# Reading a series of nanobody variants against a DUF2442 protein

The target is a DUF2442 domain-containing protein from Gammaproteobacteria, or possibly one domain of it. The site is a patch of strands and loops, bordered by helical residues, where glutamates lie among nonpolar side chains.

Target sequence: MIKIIRIEPLEGKLLRLYFSDASHGDYDLQPLIARHTELVQPLTDDNYFKRCYLELGALCWPNGLELSPANIHRKLAERQLLRYEEKVA

Starting nanobody (VHH): QVQLVESGGGLVQPGGSLRLSCAASGFTIRSSNMTWVRQAPGKGPEWIAVIRRSGRTFPTDSTKGRFTISRDNAKNTLYLQMTSLKPEDTALYYCAKADGATGRYSYRGPGTQVTVSS

Folding the sequences together gives this model.
């Protein structure tokens, strides 16, 4: 089961997400925010956007928005945006 | 046949207190991220407080320290304890179940009116 293990905020609405399979990718939340739905509307505020956190490997915000790590991982993979860590000898 | 029914609203003076209830049927509140939302006339909806499946709670900034969300899993009921009420708290209050896949509330009740006036 794919889980997010670390979040690193970047510029704008971009989050670098590290996954349990040792991959990472930069997930852009702007397309989701542009849907203008009730749960995503607060994310337009940068201070609120940065209040994301992990609960049981899922990406969460205080208002109850919770995003599936497997779905995010799949979306990043489909766009060839996942990087895998290379071991240093 | 999911149903959410709010109660406990009414007219109260500034500084007063109210406890809102939201009785749920057709799903288990314990298994859900549940939210109180309010909507004042002419304004968009505003989330007030969330209780997560884990039991962890998050108040919104505008009401923190005054409003407390809780639940009774045996009664499948969500609560909002409101204190130090102000005229700007006047709104229709409803409970809702969050859906992360759509970014919307999947279920919501019809709401209960809270009016804070002298």
């Amino acid at each position: 089961m794919i889980k997010i293990i670390r979040i690193e905020p970047l510029e704008g609405k971009l989050l670098r997400l590290y996954f349990s399979d040792a991959s990472h990718g930069d997930y852009d939340l702007q397309p989701l925010i542009a849907r203008h739905t009730e749960l995503v509307q607060p994310l337009t505020d940068d201070n609120y956007f940065k209040r994301c956190y992990l609960e049981l490997g899922a990406l969460c915000w205080p208002n109850g928005l919770e995003l599936s790590p497997a779905n995010i991982h799949r979306k990043l993979a489909e766009r060839q945006l996942l990087r895998y860590e290379e071991k240093v000898a | 046949q999911v149903q959410l029914v709010e109660s406990g609203g009414g007219l109260v003076q500034p500084g007063g207190s109210l406890r809102l209830s939201c009785a749920a049927s057709g799903f288990t509140i314990r298994s859900s991220n549940m939210t109180w939302v309010r909507q004042a006339p002419g304004k968009g909806p505003e989330w007030i407080a969330v209780i997560r499946r884990s039991g962890r709670t998050f108040p919104t900034d505008s009401t923190k320290g005054r409003f407390t969300i809780s639940r009774d899993n045996a009664k499948n009921t969500l609560y909002l304890q409101m204190t130090s009420l102000k005229p700007e708290d006047t709104a229709l209050y409803y409970c809702a179940k969050a859906d992360g896949a759509t970014g919307r509330y999947s279920y919501r009740g019809p709401g209960t009116q809270v009016t804070v006036s002298s």

At the outset, the nanobody's CDR2 faces target Y53, E55 and E66, and CDR1 also reaches E66. Nanobody W47 and V50 cover the target's P62 to G64 turn, while CDR3 lies along its T37 to L39 loop.

All structures here, and the effect of every swap, are computed rather than measured. Each trial changes the nanobody and is compared with the working design, meaning the best one so far.

## Trial 1: T102M

Taken alone, the T102M variant is predicted to bind about as tightly as the working design. This CDR3 threonine only grazes target T37, and methionine adds just a passing touch on target R35. The longer side chain seems to find little to hold, so T102 stays.

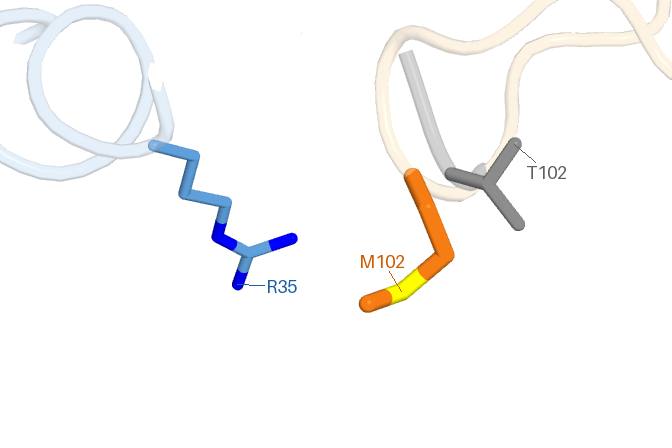
T102M beside target R35, with the old side chain in gray, the new one in orange and the target in blue. These views use one predicted model apiece and draw its polar contacts as dashes; the discussion ignores those that don't recur across predictions.

## Trial 2: R56S/F58Y

The modelled interaction with the target benefits from R56S/F58Y. In CDR2, R56 hardly reaches target Y53, whereas serine hydrogen-bonds to target E55. Tyrosine at 58 keeps the ring against target Y53 and P62 and adds a hydrogen bond to target R51. Either new polar contact could account for the gain, and both swaps enter the working design.

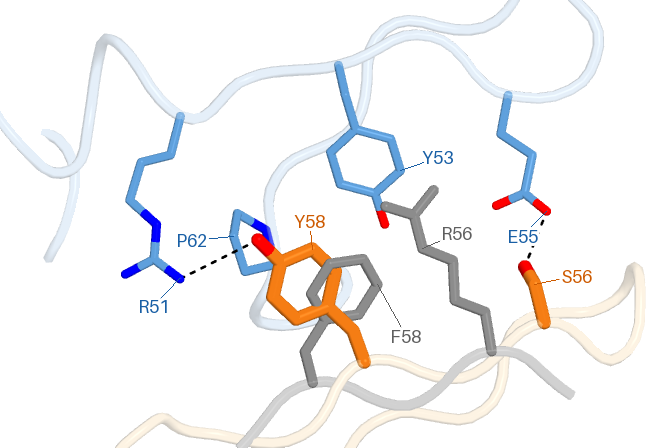
R56S/F58Y with target R51, Y53, E55 and P62.

## Trial 3: V50M

In the V50M variant, predicted binding is weaker than in the working design. CDR2's V50 rests on target N63 and G64, and methionine extends that contact to P62. Other contacts appear too, including nanobody W47 against target Y48, but nanobody S56, Y58 and A101 lose their hydrogen bonds to target E55, R51 and R35, respectively. In this background, the trade appears to cost more than it returns, and the swap is left out.

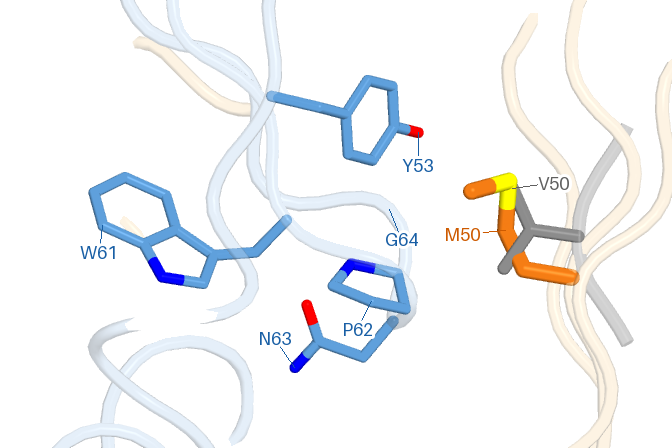
V50M with target Y53 and the W61 to G64 stretch.

## Trial 4: T35V

T35V improves predicted binding. This CDR1 position scarcely meets target N63 with either side chain. Elsewhere, nanobody A98 settles against target G64, and A101 loses its backbone hydrogen bond to target R35. Replacing a hydroxyl with a methyl may adjust the nanobody's own packing, though the contacts give no clear explanation. V35 is carried forward.

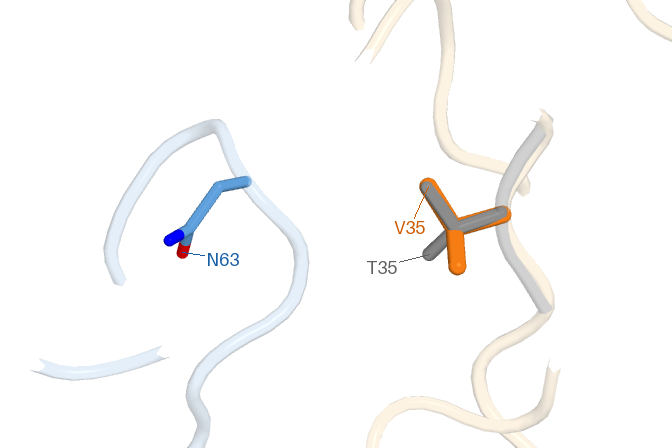
T35V next to target N63.

## Trial 5: N33L

On its own, N33L is expected to make the nanobody bind far less tightly. CDR1's N33 hydrogen-bonds to target E66 and the backbone of target G64. Leucine is similar in size but has no polar group, so it merely leans on G64, and nanobody A98 also comes away from target L39 and G64. The amide probably anchors this region, and it stays.

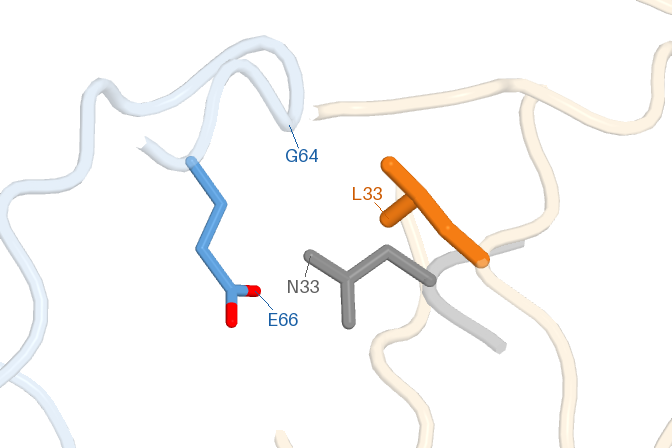
N33L with target G64 and E66.

## Trial 6: R104E

The computed interaction is essentially unaffected by R104E. Either CDR3 side chain lies against target T37 despite the charge reversal. Nanobody G103 loses its backbone pairing with target E38 and L39, while new contacts include packing by framework P45 and a salt bridge from framework R108, both with target E38. These changes may cancel out, and the working design keeps R104.

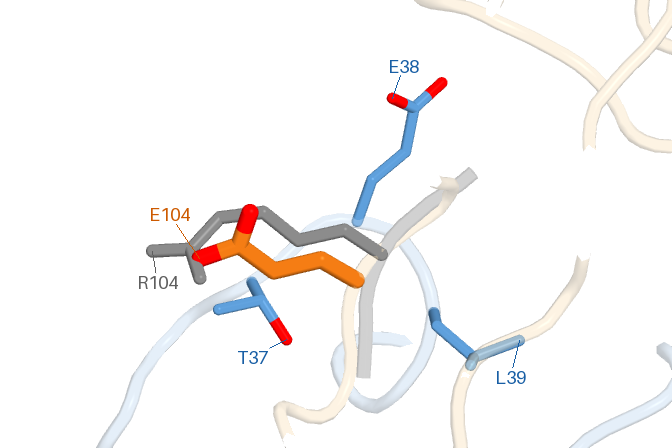
R104E along target T37, E38 and L39.

## Trial 7: R52Y/Y105D

With R52Y/Y105D, binding is predicted to be far weaker. In the working design, CDR2's R52 forms salt bridges with target E55 and E66, and CDR3's Y105 rests on target E38 and L39. The variant cannot be placed reliably, so its contacts are unknown. Tyrosine may fit poorly at 52, or aspartate may be repelled by target E38, but the effects cannot be separated. Neither swap is kept.

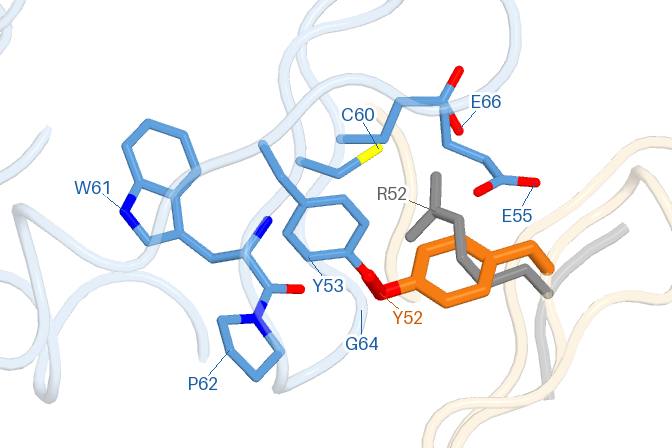
R52Y among target residues including Y53, E55, C60 and E66.

## Trial 8: V50P

V50P sharply weakens predicted binding. Valine sits against target N63 and G64, whereas the proline variant has no trustworthy bound arrangement. Proline lacks a backbone NH and restricts the chain's shape, so it plausibly distorts the strand leading into the CDR2 loop. The swap is dropped.

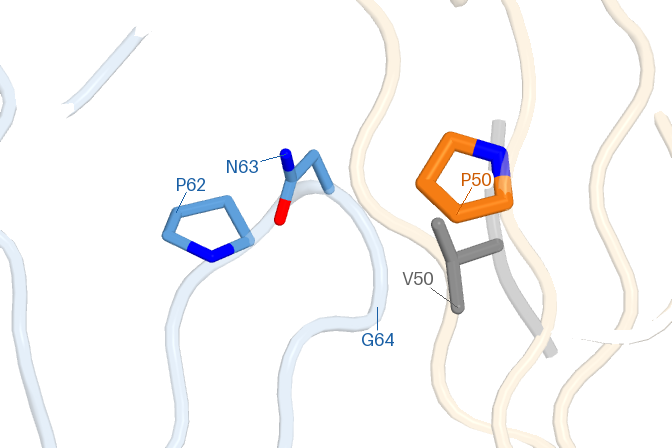
V50P with target P62, N63 and G64.

## Trial 9: A98I/Y105V

Taken together, A98I/Y105V is expected to give much looser binding than the working design. In CDR3, A98 fits against target L39 and G64, and Y105 covers target E38 and L39. No dependable complex emerges for the variant. Isoleucine could crowd a small space, and valine could fall short of the surface the ring covers. Either may be responsible, and both are discarded.

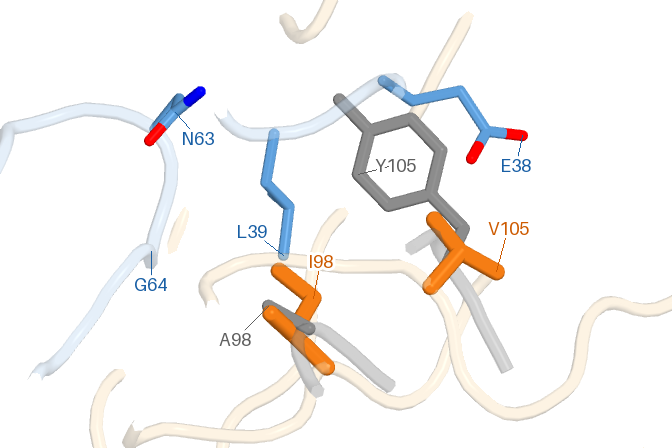
A98I/Y105V laid onto the earlier design's pose, with target E38, L39, N63 and G64.

## Trial 10: D99F

The predicted interaction suffers heavily with D99F. Both side chains only brush target L39, so direct contact does not explain it. However, nanobody N33, S56 and G103 lose hydrogen bonds to target G64, E55 and E38, respectively. That spread suggests the swap alters CDR3's shape and shifts how the whole nanobody sits. D99 stays.

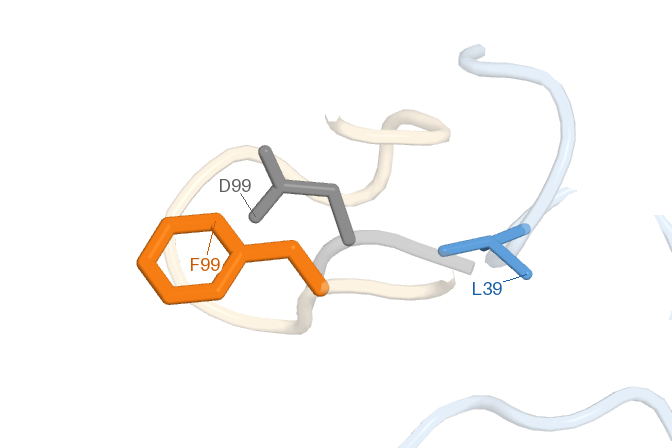
D99F near target L39.

## Trial 11: Y58A

In the Y58A variant, computed binding is about as strong as in the working design. Alanine gives up this CDR2 tyrosine's packing on target Y53 and P62 and its hydrogen bond to target R51, with no lasting contact in return. The ring apparently contributes less than its contacts suggest. With nothing gained, Y58 remains.

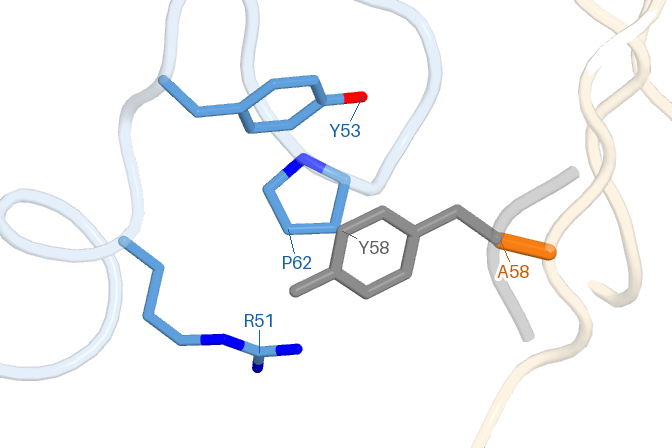
Y58A with target R51, Y53 and P62.

## Trial 12: S56K

S56K weakens modelled binding. Serine hydrogen-bonds to target E55, while lysine hardly touches it despite the complementary charge. Nanobody N33 loses its bond to the target G64 backbone, and Y58 switches its hydrogen bond from target R51 to Y53. Together with the earlier arginine here, this suggests that a short polar group fits better than a long basic one. S56 is retained.

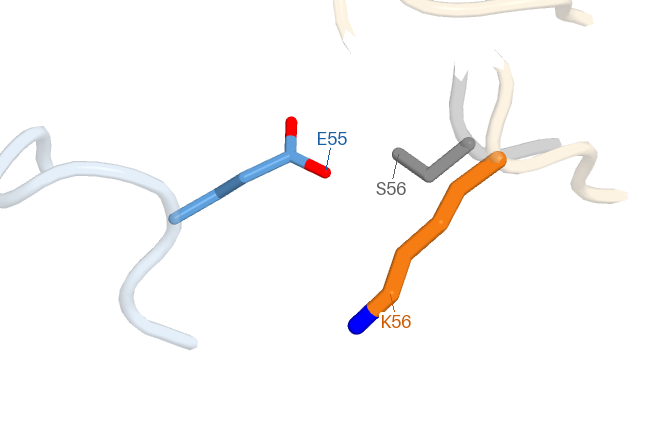
S56K beside target E55.

## Trial 13: Y58F/A98V

As a pair, Y58F/A98V is predicted to loosen binding greatly. Phenylalanine keeps the ring contacts but loses the hydrogen bond to target R51. Valine still meets target L39 and G64, yet nanobody G103 loses its backbone bond to target E38. Since position 58 tolerates even alanine, extra bulk at 98 is the likelier cause, although A98V is not tested alone. Neither swap goes forward.

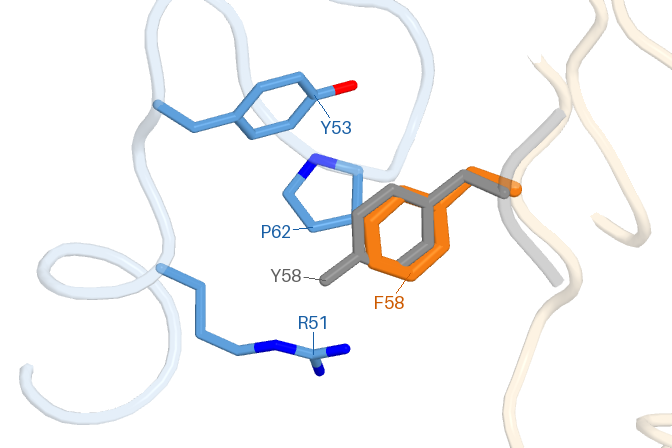
Y58F with target R51, Y53 and P62.

## Trial 14: N33R

The modelled interaction suffers badly with N33R. Asparagine links CDR1 to target G64 and E66, while the arginine variant finds no convincing placement. A positive charge might seem suited to that glutamate, but this result and the leucine one both point to a need for compact hydrogen bonding. N33 stays.

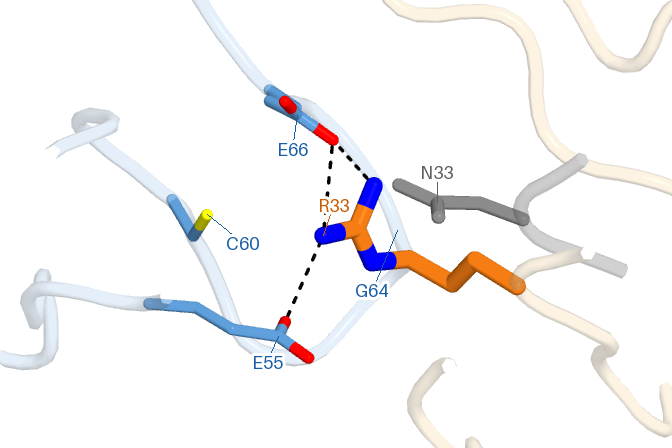
N33R with target E55, C60, G64 and E66.

## Trial 15: R52H

In the R52H variant, predicted binding is stronger than in the working design. Arginine's salt bridges to target E55 and E66 and its contact with C60 give way to a histidine that lies against target E55 and L56 and hydrogen-bonds to E66. Nanobody S54 also closes onto target E55 and L56, and Y105 gains a backbone hydrogen bond to target E38. A snugger fit seems to outweigh the lost charge pairing, and H52 joins the working design.

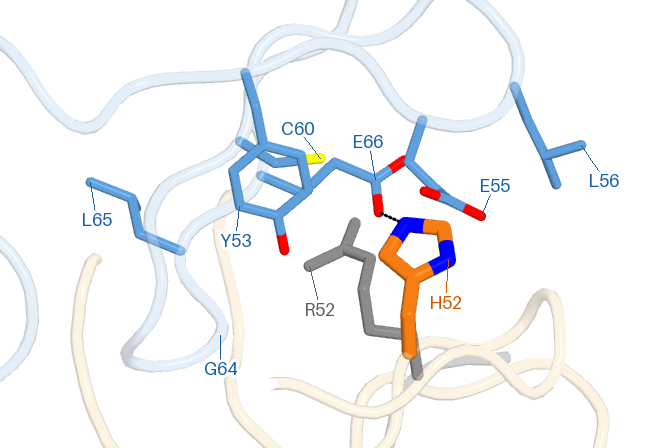
R52H among target residues including E55, L56, C60 and E66.

## Trial 16: V50M

V50M improves predicted binding this time. Methionine again reaches target P62 as well as N63 and G64, but now nanobody S56 keeps its bond to target E55, and only Y105's backbone bond to target E38 is lost. The background differs from trial 3 by T35V and R52H, so one or both presumably help accommodate the longer side chain. M50 is adopted.

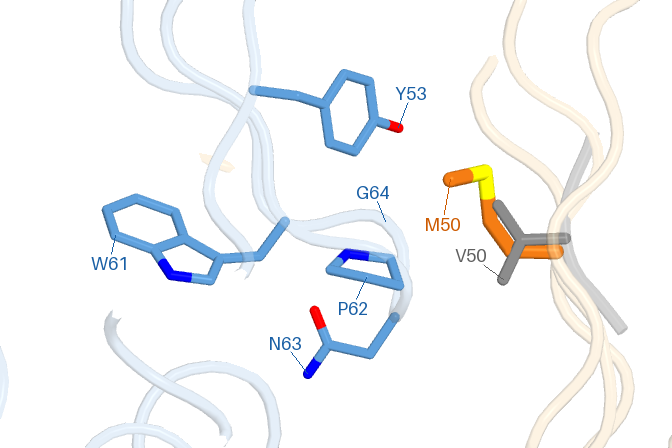
V50M with target Y53, W61, P62, N63 and G64.

## Trial 17: R53E

By itself, R53E is expected to make binding less tight. CDR2's R53 forms a salt bridge with target E66, and glutamate puts a negative charge beside that same carboxylate. Turning attraction into repulsion is the likely cost, so R53 stays.

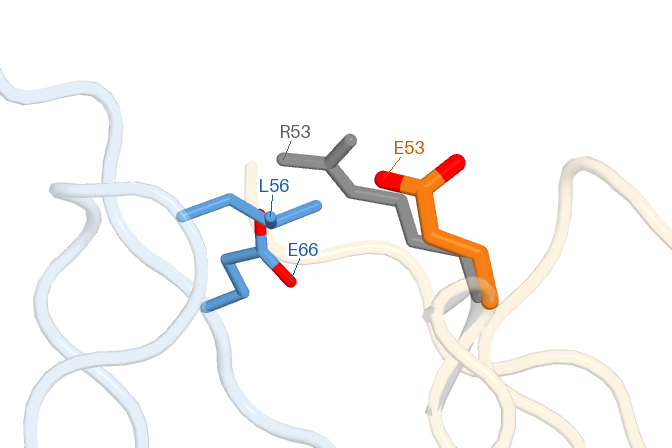
R53E with target L56 and E66.

## Trial 18: S54K

The computed interaction suffers with S54K. CDR2's S54 hydrogen-bonds to target E55 and nestles against E55 and L56. Lysine makes a salt bridge to E55 and still touches L56, but nanobody H52 loses contact with target L56, and Y58 loses the hydrogen bond it now makes to target E55. The long side chain probably unsettles its neighbors, and S54 is kept.

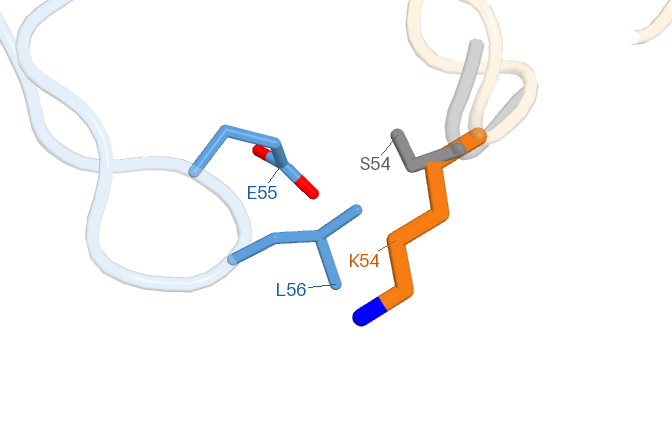
S54K with target E55 and L56.

## The resulting design

The best design overall carries T35V/V50M/R52H/R56S/F58Y. It is predicted to bind far better than the start, with a confidently modelled interface.

Final sequence: QVQLVESGGGLVQPGGSLRLSCAASGFTIRSSNMVWVRQAPGKGPEWIAMIHRSGSTYPTDSTKGRFTISRDNAKNTLYLQMTSLKPEDTALYYCAKADGATGRYSYRGPGTQVTVSS

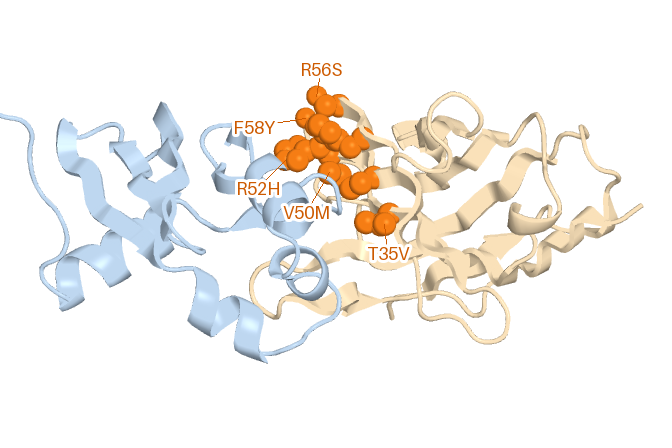
The whole final complex, with the target in pale blue, the nanobody in pale orange and the side chains that differ from the start as orange spheres.

## What this target wants from a binder

Around target E55 and E66, the predictions favor compact hydrogen-bonding residues on the nanobody: asparagine at 33, histidine at 52 and serine at 54 and 56, with arginine at 53 supplying a salt bridge. Over the target's P62 to G64 turn, they favor methionine at nanobody position 50 once V35 and H52 are in place. Along the target's T37 to L39 loop, they favor keeping CDR3's D99 and probably its small A98 and aromatic Y105, though those last two are changed only in paired swaps. Nanobody positions 58, 102 and 104 tolerate the single swaps tried.

The predictions argue against leucine or arginine at 33, proline at 50, glutamate at 53, lysine at 54 or 56, and phenylalanine at 99. Although the site is acidic, a close polar fit appears to matter more than added positive charge.